The target is a hemerythrin from an Acidobacteriota bacterium, a member of a family known for holding iron inside a bundle of helices.

Target sequence: MDATTLLKNDHDAVRALFRAFAEAGADAVSRRTLYRTIRQELQLHSRLEEQVFYPAVMRVRAEPAREAVREALEDHHVMDGLLAELDQLEPEDASYSEKMRALQASVERHIEEEESAMFAQARIHLTDERLERLGRDMAALKESLGGDGVGPGARRESTTTGV

The site lay mostly on helices near the start of the chain, where charged side chains surround a strip of alanines and leucines. The binder was a nanobody of 115 residues, numbered sequentially along the chain rather than by an antibody scheme.

Starting binder: QVQLQESGGGLVQAGGSLRLSCAASGSTSNDYFFTWYRQAPGKQREWVATMLSAKRMLYASSVEGRFTLSRDNAKNTVYLQMNSLKPEDTAVYYCNLLIDGEEYWGQGTQVTVSS

The predicted pose of the binder on its target:
Amino acid sequence: MDATTLLKNDHDAVRALFRAFAEAGADAVSRRTLYRTIRQELQLHSRLEEQVFYPAVMRVRAEPAREAVREALEDHHVMDGLLAELDQLEPEDASYSEKMRALQASVERHIEEEESAMFAQARIHLTDERLERLGRDMAALKESLGGDGVGPGARRESTTTGV
Amino acid sequence: QVQLQESGGGLVQAGGSLRLSCAASGSTSNDYFFTWYRQAPGKQREWVATMLSAKRMLYASSVEGRFTLSRDNAKNTVYLQMNSLKPEDTAVYYCNLLIDGEEYWGQGTQVTVSS
Repeated sequence: MDATTLLKNDHDAVRALFRAFAEAGADAVSRRTLYRTIRQELQLHSRLEEQVFYPAVMRVRAEPAREAVREALEDHHVMDGLLAELDQLEPEDASYSEKMRALQASVERHIEEEESAMFAQARIHLTDERLERLGRDMAALKESLGGDGVGPGARRESTTTGV
Repeated sequence: QVQLQESGGGLVQAGGSLRLSCAASGSTSNDYFFTWYRQAPGKQREWVATMLSAKRMLYASSVEGRFTLSRDNAKNTVYLQMNSLKPEDTAVYYCNLLIDGEEYWGQGTQVTVSS
């Protein structure tokens, strides 16, 4: 799986979680579970980008690629701030829903810019083999950081396993 | 283009079990995220469960411990095993697939739990 496909899958996971959050109704327990899962997914996803993908895009030495990375890092900083504010709120607070909508808007904008501008630069300047290697590196890092086995799996098995 | 086909709904007595299926056609990989929603008459649609991966599932508090997600990658099918059903579980159940930024919805399957 190449790096851009892996990152798109992470983006889709976050989109699905925001959709579920919007439709969790007044169930504060479910809203808290979904928020914590969104937080975990965003933090892990940002770490893969910052440690593996963005450095490779910066090494391309094309100004549009570098600008895309700088903007993406600023987006991560903004999202980190919103997550920190949400961590101090209860799901029942009126400002919680407002902050969740702000977080979602920031994330959707970031994803759209990344999947258009940055991925275009990556596909122009990186070979398919390089993108596959970056994808494997991010999958391995994800497994080591998450410890939950969402990556390719350790080995053994199974008939219906997939990720 | 992706199409979803739900099945497995029906009428069951309280305490009973049903297994819902959501089969995806047109999917090319294991890179899809399935979510089950339900909508009872006169109520807003509500989140039931999300499969993030083969090993990561999330459940609404109202169904946790009673409902279980699973998948068969060879068939591109996700299952919702519903045990210990209650009358309040009566609803149309919808499966939702998100892939490549696009959402796909099934037509829904009716689950009716009589007391």

Every structure and every effect on binding described here came from computation, not from experiment. Each trial altered the current lead, meaning the best design up to that point, and was compared with it.

## Trial 1: K55->R and G101->D

The takeaway for K55->R with G101->D was that predicted binding deteriorated sharply. In the starting binder, K55 in CDR2 had no stable partner, while G101 in CDR3 hydrogen-bonded through its backbone to target D12. The variant could not be placed reliably on the target, so its contacts were unknown. An aspartate beside D12 might bring both crowding and repulsion, but the two changes were not separated. Neither was kept.

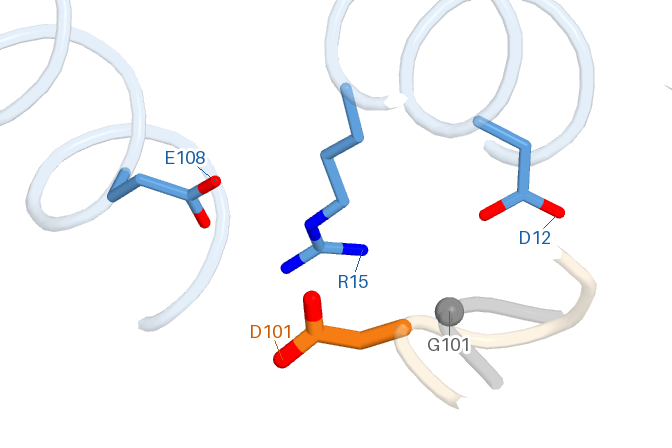
G101->D near target D12, R15 and E108, with the old side chain gray, the new one orange and target residues blue. Only one of the repeated predictions is pictured each time, with dashes for its possible hydrogen bonds; only those that persist from model to model count as bonds in the text.

## Trial 2: G101->A

With G101->A in place, modelled binding was weaker than for the current lead. The backbone bond to target D12 disappeared, and the binder adopted a different pose, with A101 against target R59 and R61. Since alanine adds only a methyl group, the loop probably depended on the small size or backbone freedom of glycine. G101 stayed.

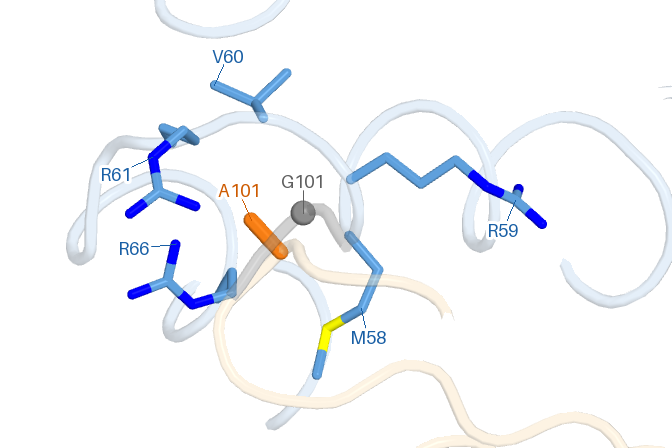
G101->A with the binders superimposed, near target M58, R59, V60, R61 and R66.

## Trial 3: D31->H and K55->T

The variant carrying D31->H and K55->T was predicted to bind better. In CDR1, D31 had touched and hydrogen-bonded to target N9. H31 rested against both N9 and target M1, while position 55 remained without a lasting contact. The histidine ring may have offered more surface to the edge of the site, though its contribution was not isolated. This pair entered the current lead.

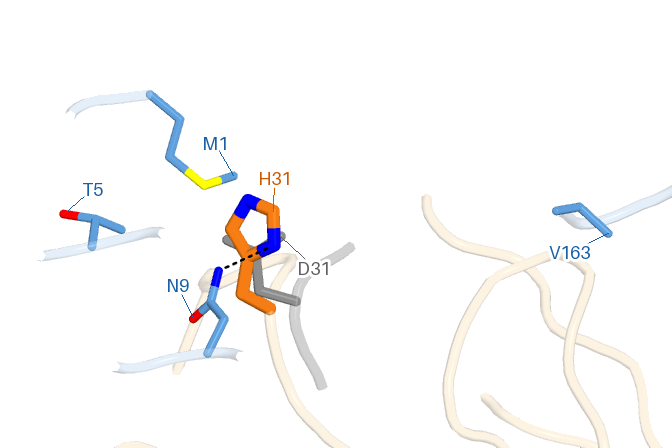
D31->H beside target M1, T5, N9 and V163.

## Trial 4: H31->L and G101->T

When H31->L and G101->T were introduced, the computed verdict was severe impairment. L31 lost the hold that histidine had on target M1 and N9. T101 gave up the backbone bond to target D12 and only grazed R15. Nearby, binder L98 moved from target D12 and A16 toward R19, and binder D100 came close to the similarly charged target E115. The disturbed CDR3 fitted a need for glycine at 101, but L31 may have shared the blame. Both changes were dropped.

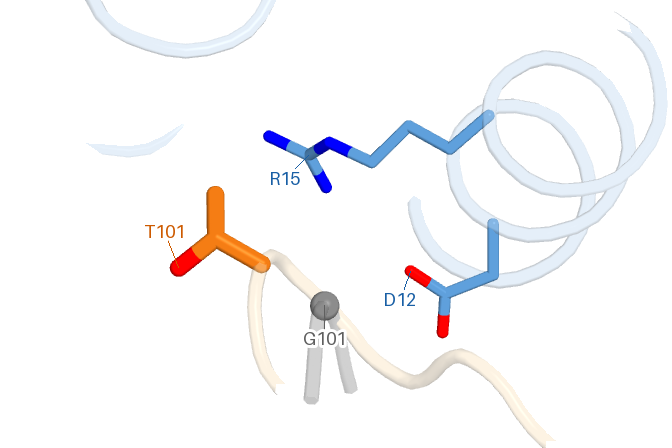
G101->T beside target D12 and R15.

## Trial 5: R56->K and L58->F

The model said that R56->K with L58->F greatly weakened the interface. Both CDR2 positions kept their partners: K56 formed a salt bridge with target E41, as arginine had, and F58 lay against target T37, as leucine had. However, the pose shifted, and binder L52 picked up target A13. The bulkier ring or the shorter reach of lysine might have displaced the binder, but the contacts alone did not explain the loss. The current lead stood.

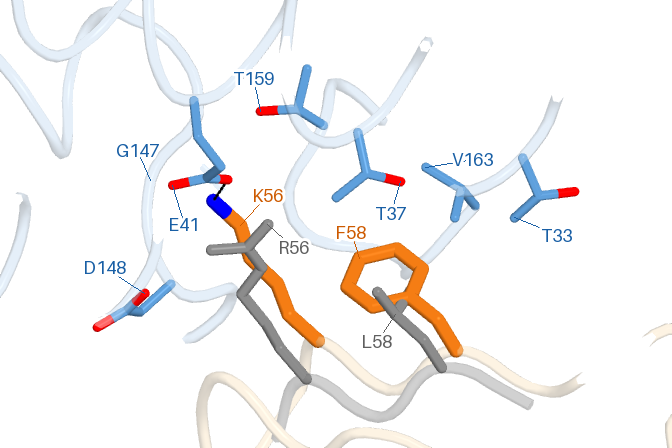
R56->K and L58->F among target residues including T33, T37, E41 and D148.

## Trial 6: L52->N

For L52->N, the takeaway was a large drop in predicted binding. L52 in CDR2 had nestled against target L17, and the asparagine variant had no dependable pose. The two side chains are similar in size, so polarity was the likely problem: burying an amide without hydrogen-bond partners is costly. L52 was retained.

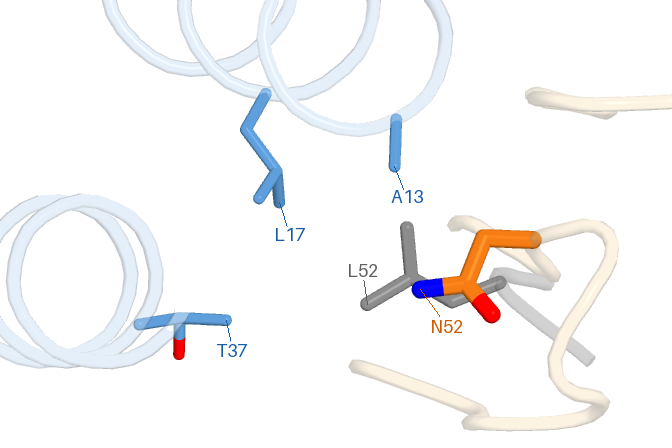
L52->N overlaid on the earlier pose, near target A13, L17 and T37.

## Trial 7: I99->E

With I99->E, predicted binding was stronger than for the current lead. This CDR3 position only brushed target D12, before and after the change. Its neighbour D100, however, no longer sat close to the negative charge of D12. A small adjustment of the loop may have eased repulsion, since the glutamate itself gained no contact that explained the result. E99 was carried forward.

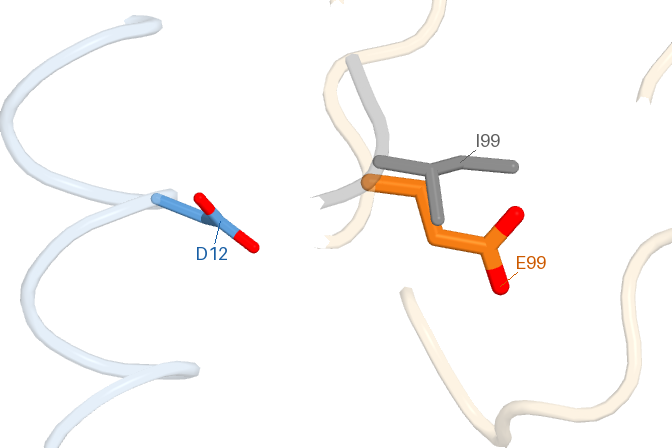
I99->E near target D12.

## Trial 8: L98->H and E99->Q

The L98->H and E99->Q variant was expected to bind better. L98 had lain against target R15 and A16, whereas H98 extended to D12 and R19 as well. Q99 still only skimmed D12, and binder Y37 gained contact with target R19. There were apparent costs too: binder D100 lost a salt bridge with target K8 and again approached D12. A polar ring plausibly suited this charged patch better than leucine, although the credit belonged to the pair. The variant became the current lead.

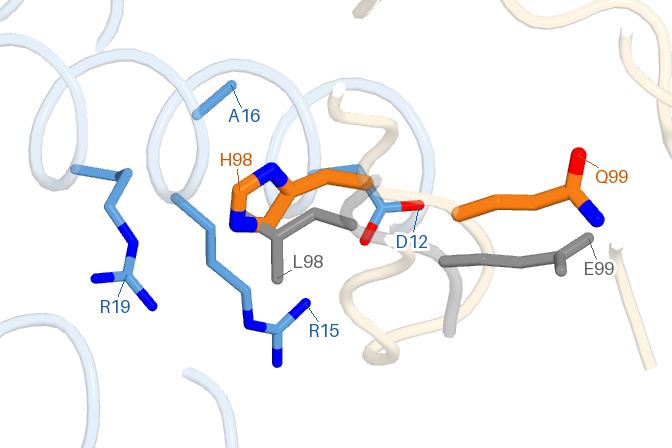
L98->H and E99->Q facing target D12, R15, A16 and R19.

## Trial 9: T55->R

On introducing T55->R, the computed verdict was essentially no change in binding. Neither threonine nor arginine engaged the target consistently. Arginine was thus tolerated here, which pointed toward G101->D as the likelier culprit in trial 1, albeit in a different background. T55 stayed.

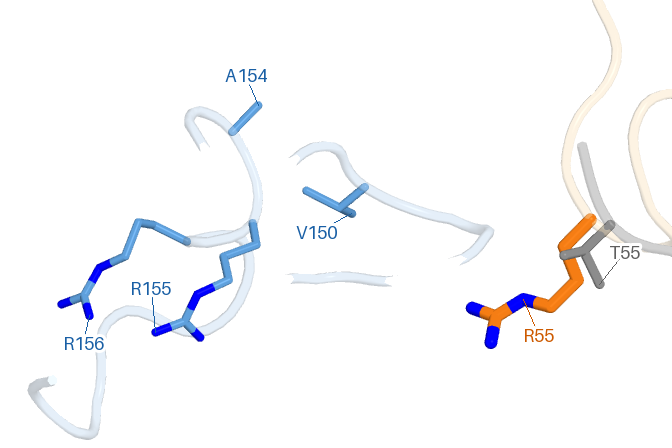
T55->R near target V150, A154, R155 and R156.

## Trial 10: F33->H and D100->N

According to the model, F33->H with D100->N left the interface about as strong. F33 in CDR1 had covered target N9, D12 and A13. H33 kept the latter two and hydrogen-bonded to the backbone of N9. N100 preserved the backbone bond to D12 while removing the like-charge pairing. That repulsion may have been minor, or its relief may have been offset at position 33. Neither change was adopted.

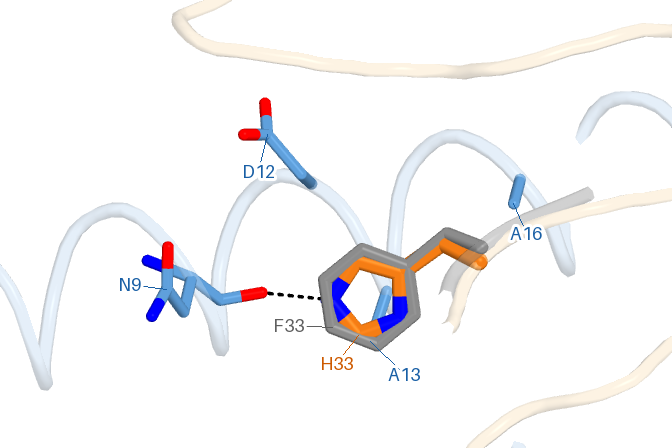
F33->H beside target N9, D12, A13 and A16.

## Trial 11: F33->L and Y59->T

The takeaway for F33->L with Y59->T was that predicted binding held steady. L33 still met target D12 and A13 but let go of N9, and position 59 in CDR2 had no regular partner in either form. An aromatic ring at 33 therefore seemed dispensable. The current lead was unchanged.

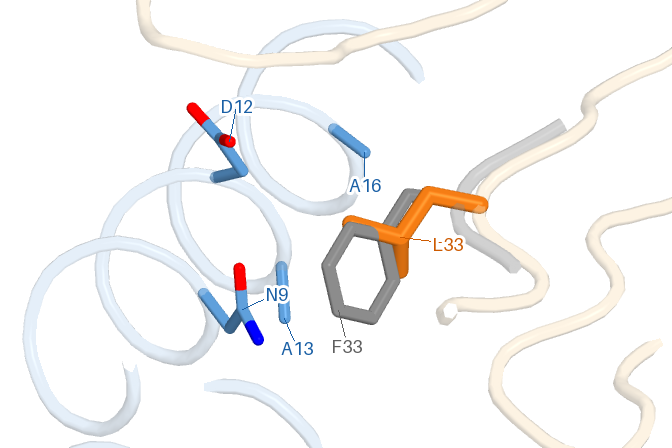
F33->L beside target N9, D12, A13 and A16.

## Trial 12: L52->I and D100->S

With L52->I and D100->S in place, modelled binding was about the same as for the current lead. I52 left target L17 and made only glancing contact with T37 and E41, while S100 kept the backbone bond to D12 without the charge. Binder R56 gained a hydrogen bond to target Q40, and binder F33 lost N9 and D12. Set beside trial 6, this suggested that a nonpolar side chain at 52 mattered more than the particular contact with L17. The pair was not kept.

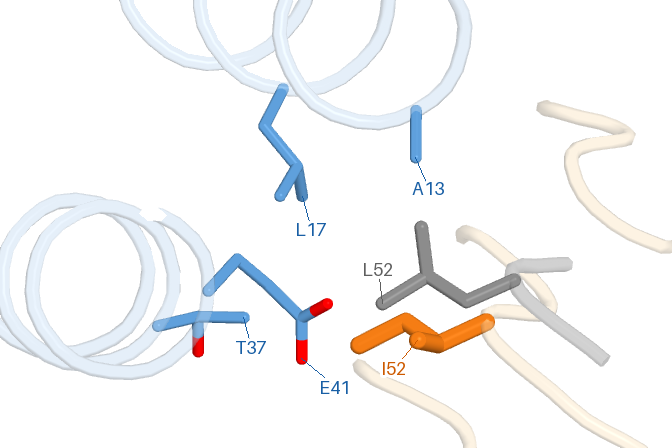
L52->I among target A13, L17, T37 and E41.

## Trial 13: A54->I and Y59->L

The A54->I and Y59->L variant was predicted to bind about equally well. Neither CDR2 position held on to the target before or after, which probably explained the indifference to size. The current lead remained.

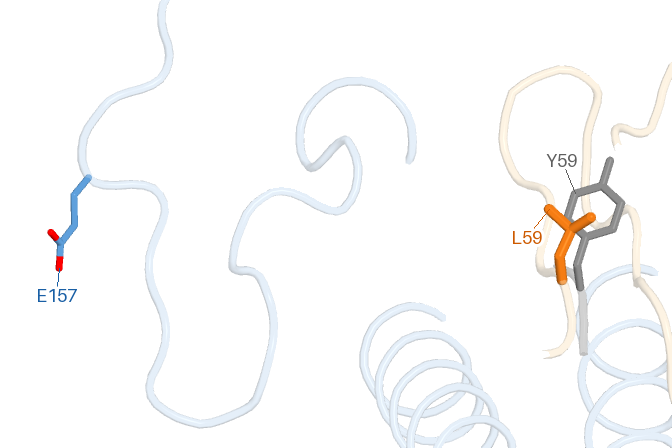
Y59->L near target E157.

## Trial 14: F33->I and T55->S

Once F33->I and T55->S were introduced, the verdict on predicted binding was little change. I33 traded target N9 for A16 and kept D12 and A13, while binder H98 lost target R19. S55, like threonine, found no firm partner. The gains and losses may have roughly cancelled, and neither change was retained.

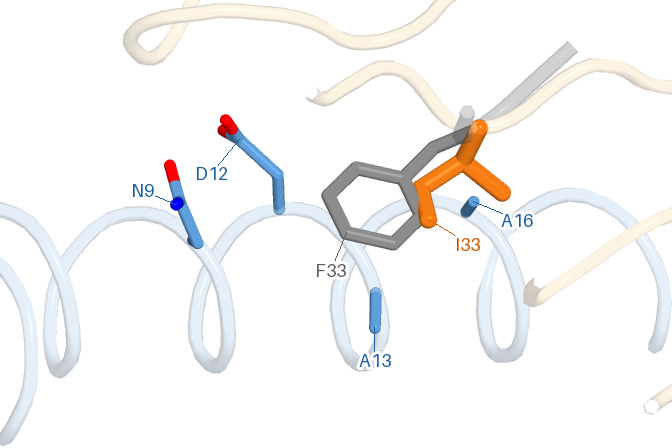
F33->I beside target N9, D12, A13 and A16.

## Trial 15: T55->I

The model said that T55->I left the strength of the interface much as it was. Isoleucine made no persistent contact, just as threonine had made none, so its extra nonpolar surface apparently went unused. T55 was kept.

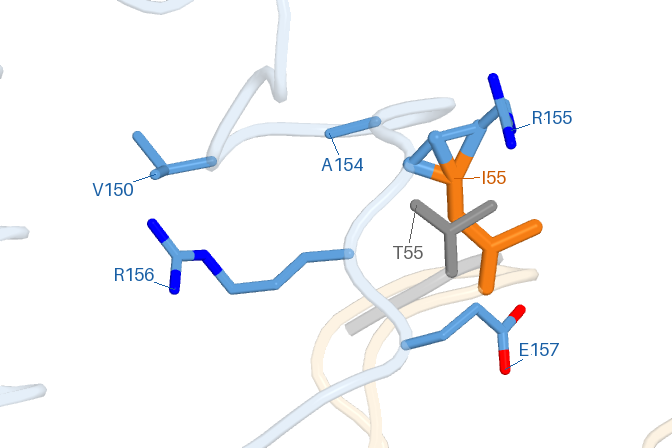
T55->I near target V150, A154, R155, R156 and E157.

## The resulting design

The best design was the one from trial 8, which differed from the start by D31->H, K55->T, L98->H and I99->Q. It was predicted to bind far better than the starting binder, with a confidently modelled interface in which H31 also hydrogen-bonded to target N9.

Final binder: QVQLQESGGGLVQAGGSLRLSCAASGSTSNHYFFTWYRQAPGKQREWVATMLSATRMLYASSVEGRFTLSRDNAKNTVYLQMNSLKPEDTAVYYCNLHQDGEEYWGQGTQVTVSS

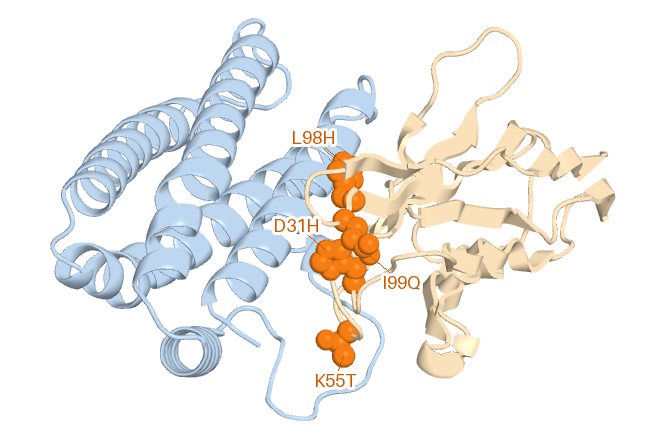
The whole final complex, with the target pale blue, the binder pale orange and the side chains that differ from the start as orange spheres.

## What this target asked of a binder

In CDR3, the predictions favored glycine at 101, whose backbone bonded to target D12. They also favored histidine at 98, across target D12, R15, A16 and R19, and histidine at 31 in CDR1, against N9, although each arrived with a second change. Position 99 did better with a polar residue than with isoleucine. In CDR2, they favored a nonpolar residue at 52, and keeping R56 by target E41 together with L58 on target T37.

Other supports were never varied. Binder Y37 and W47 covered target A20, with W47 also reaching S30 and L34. Binder R45 and E103 formed salt bridges with target E23 and R19, respectively, and binder S61 hydrogen-bonded to target D27.

Binder positions 33, 54, 55, 59 and 100 tolerated the alternatives tried in the later trials, without predicted gain. The changes to avoid were any side chain at 101, a polar amide at 52, and the combination of K56 with F58.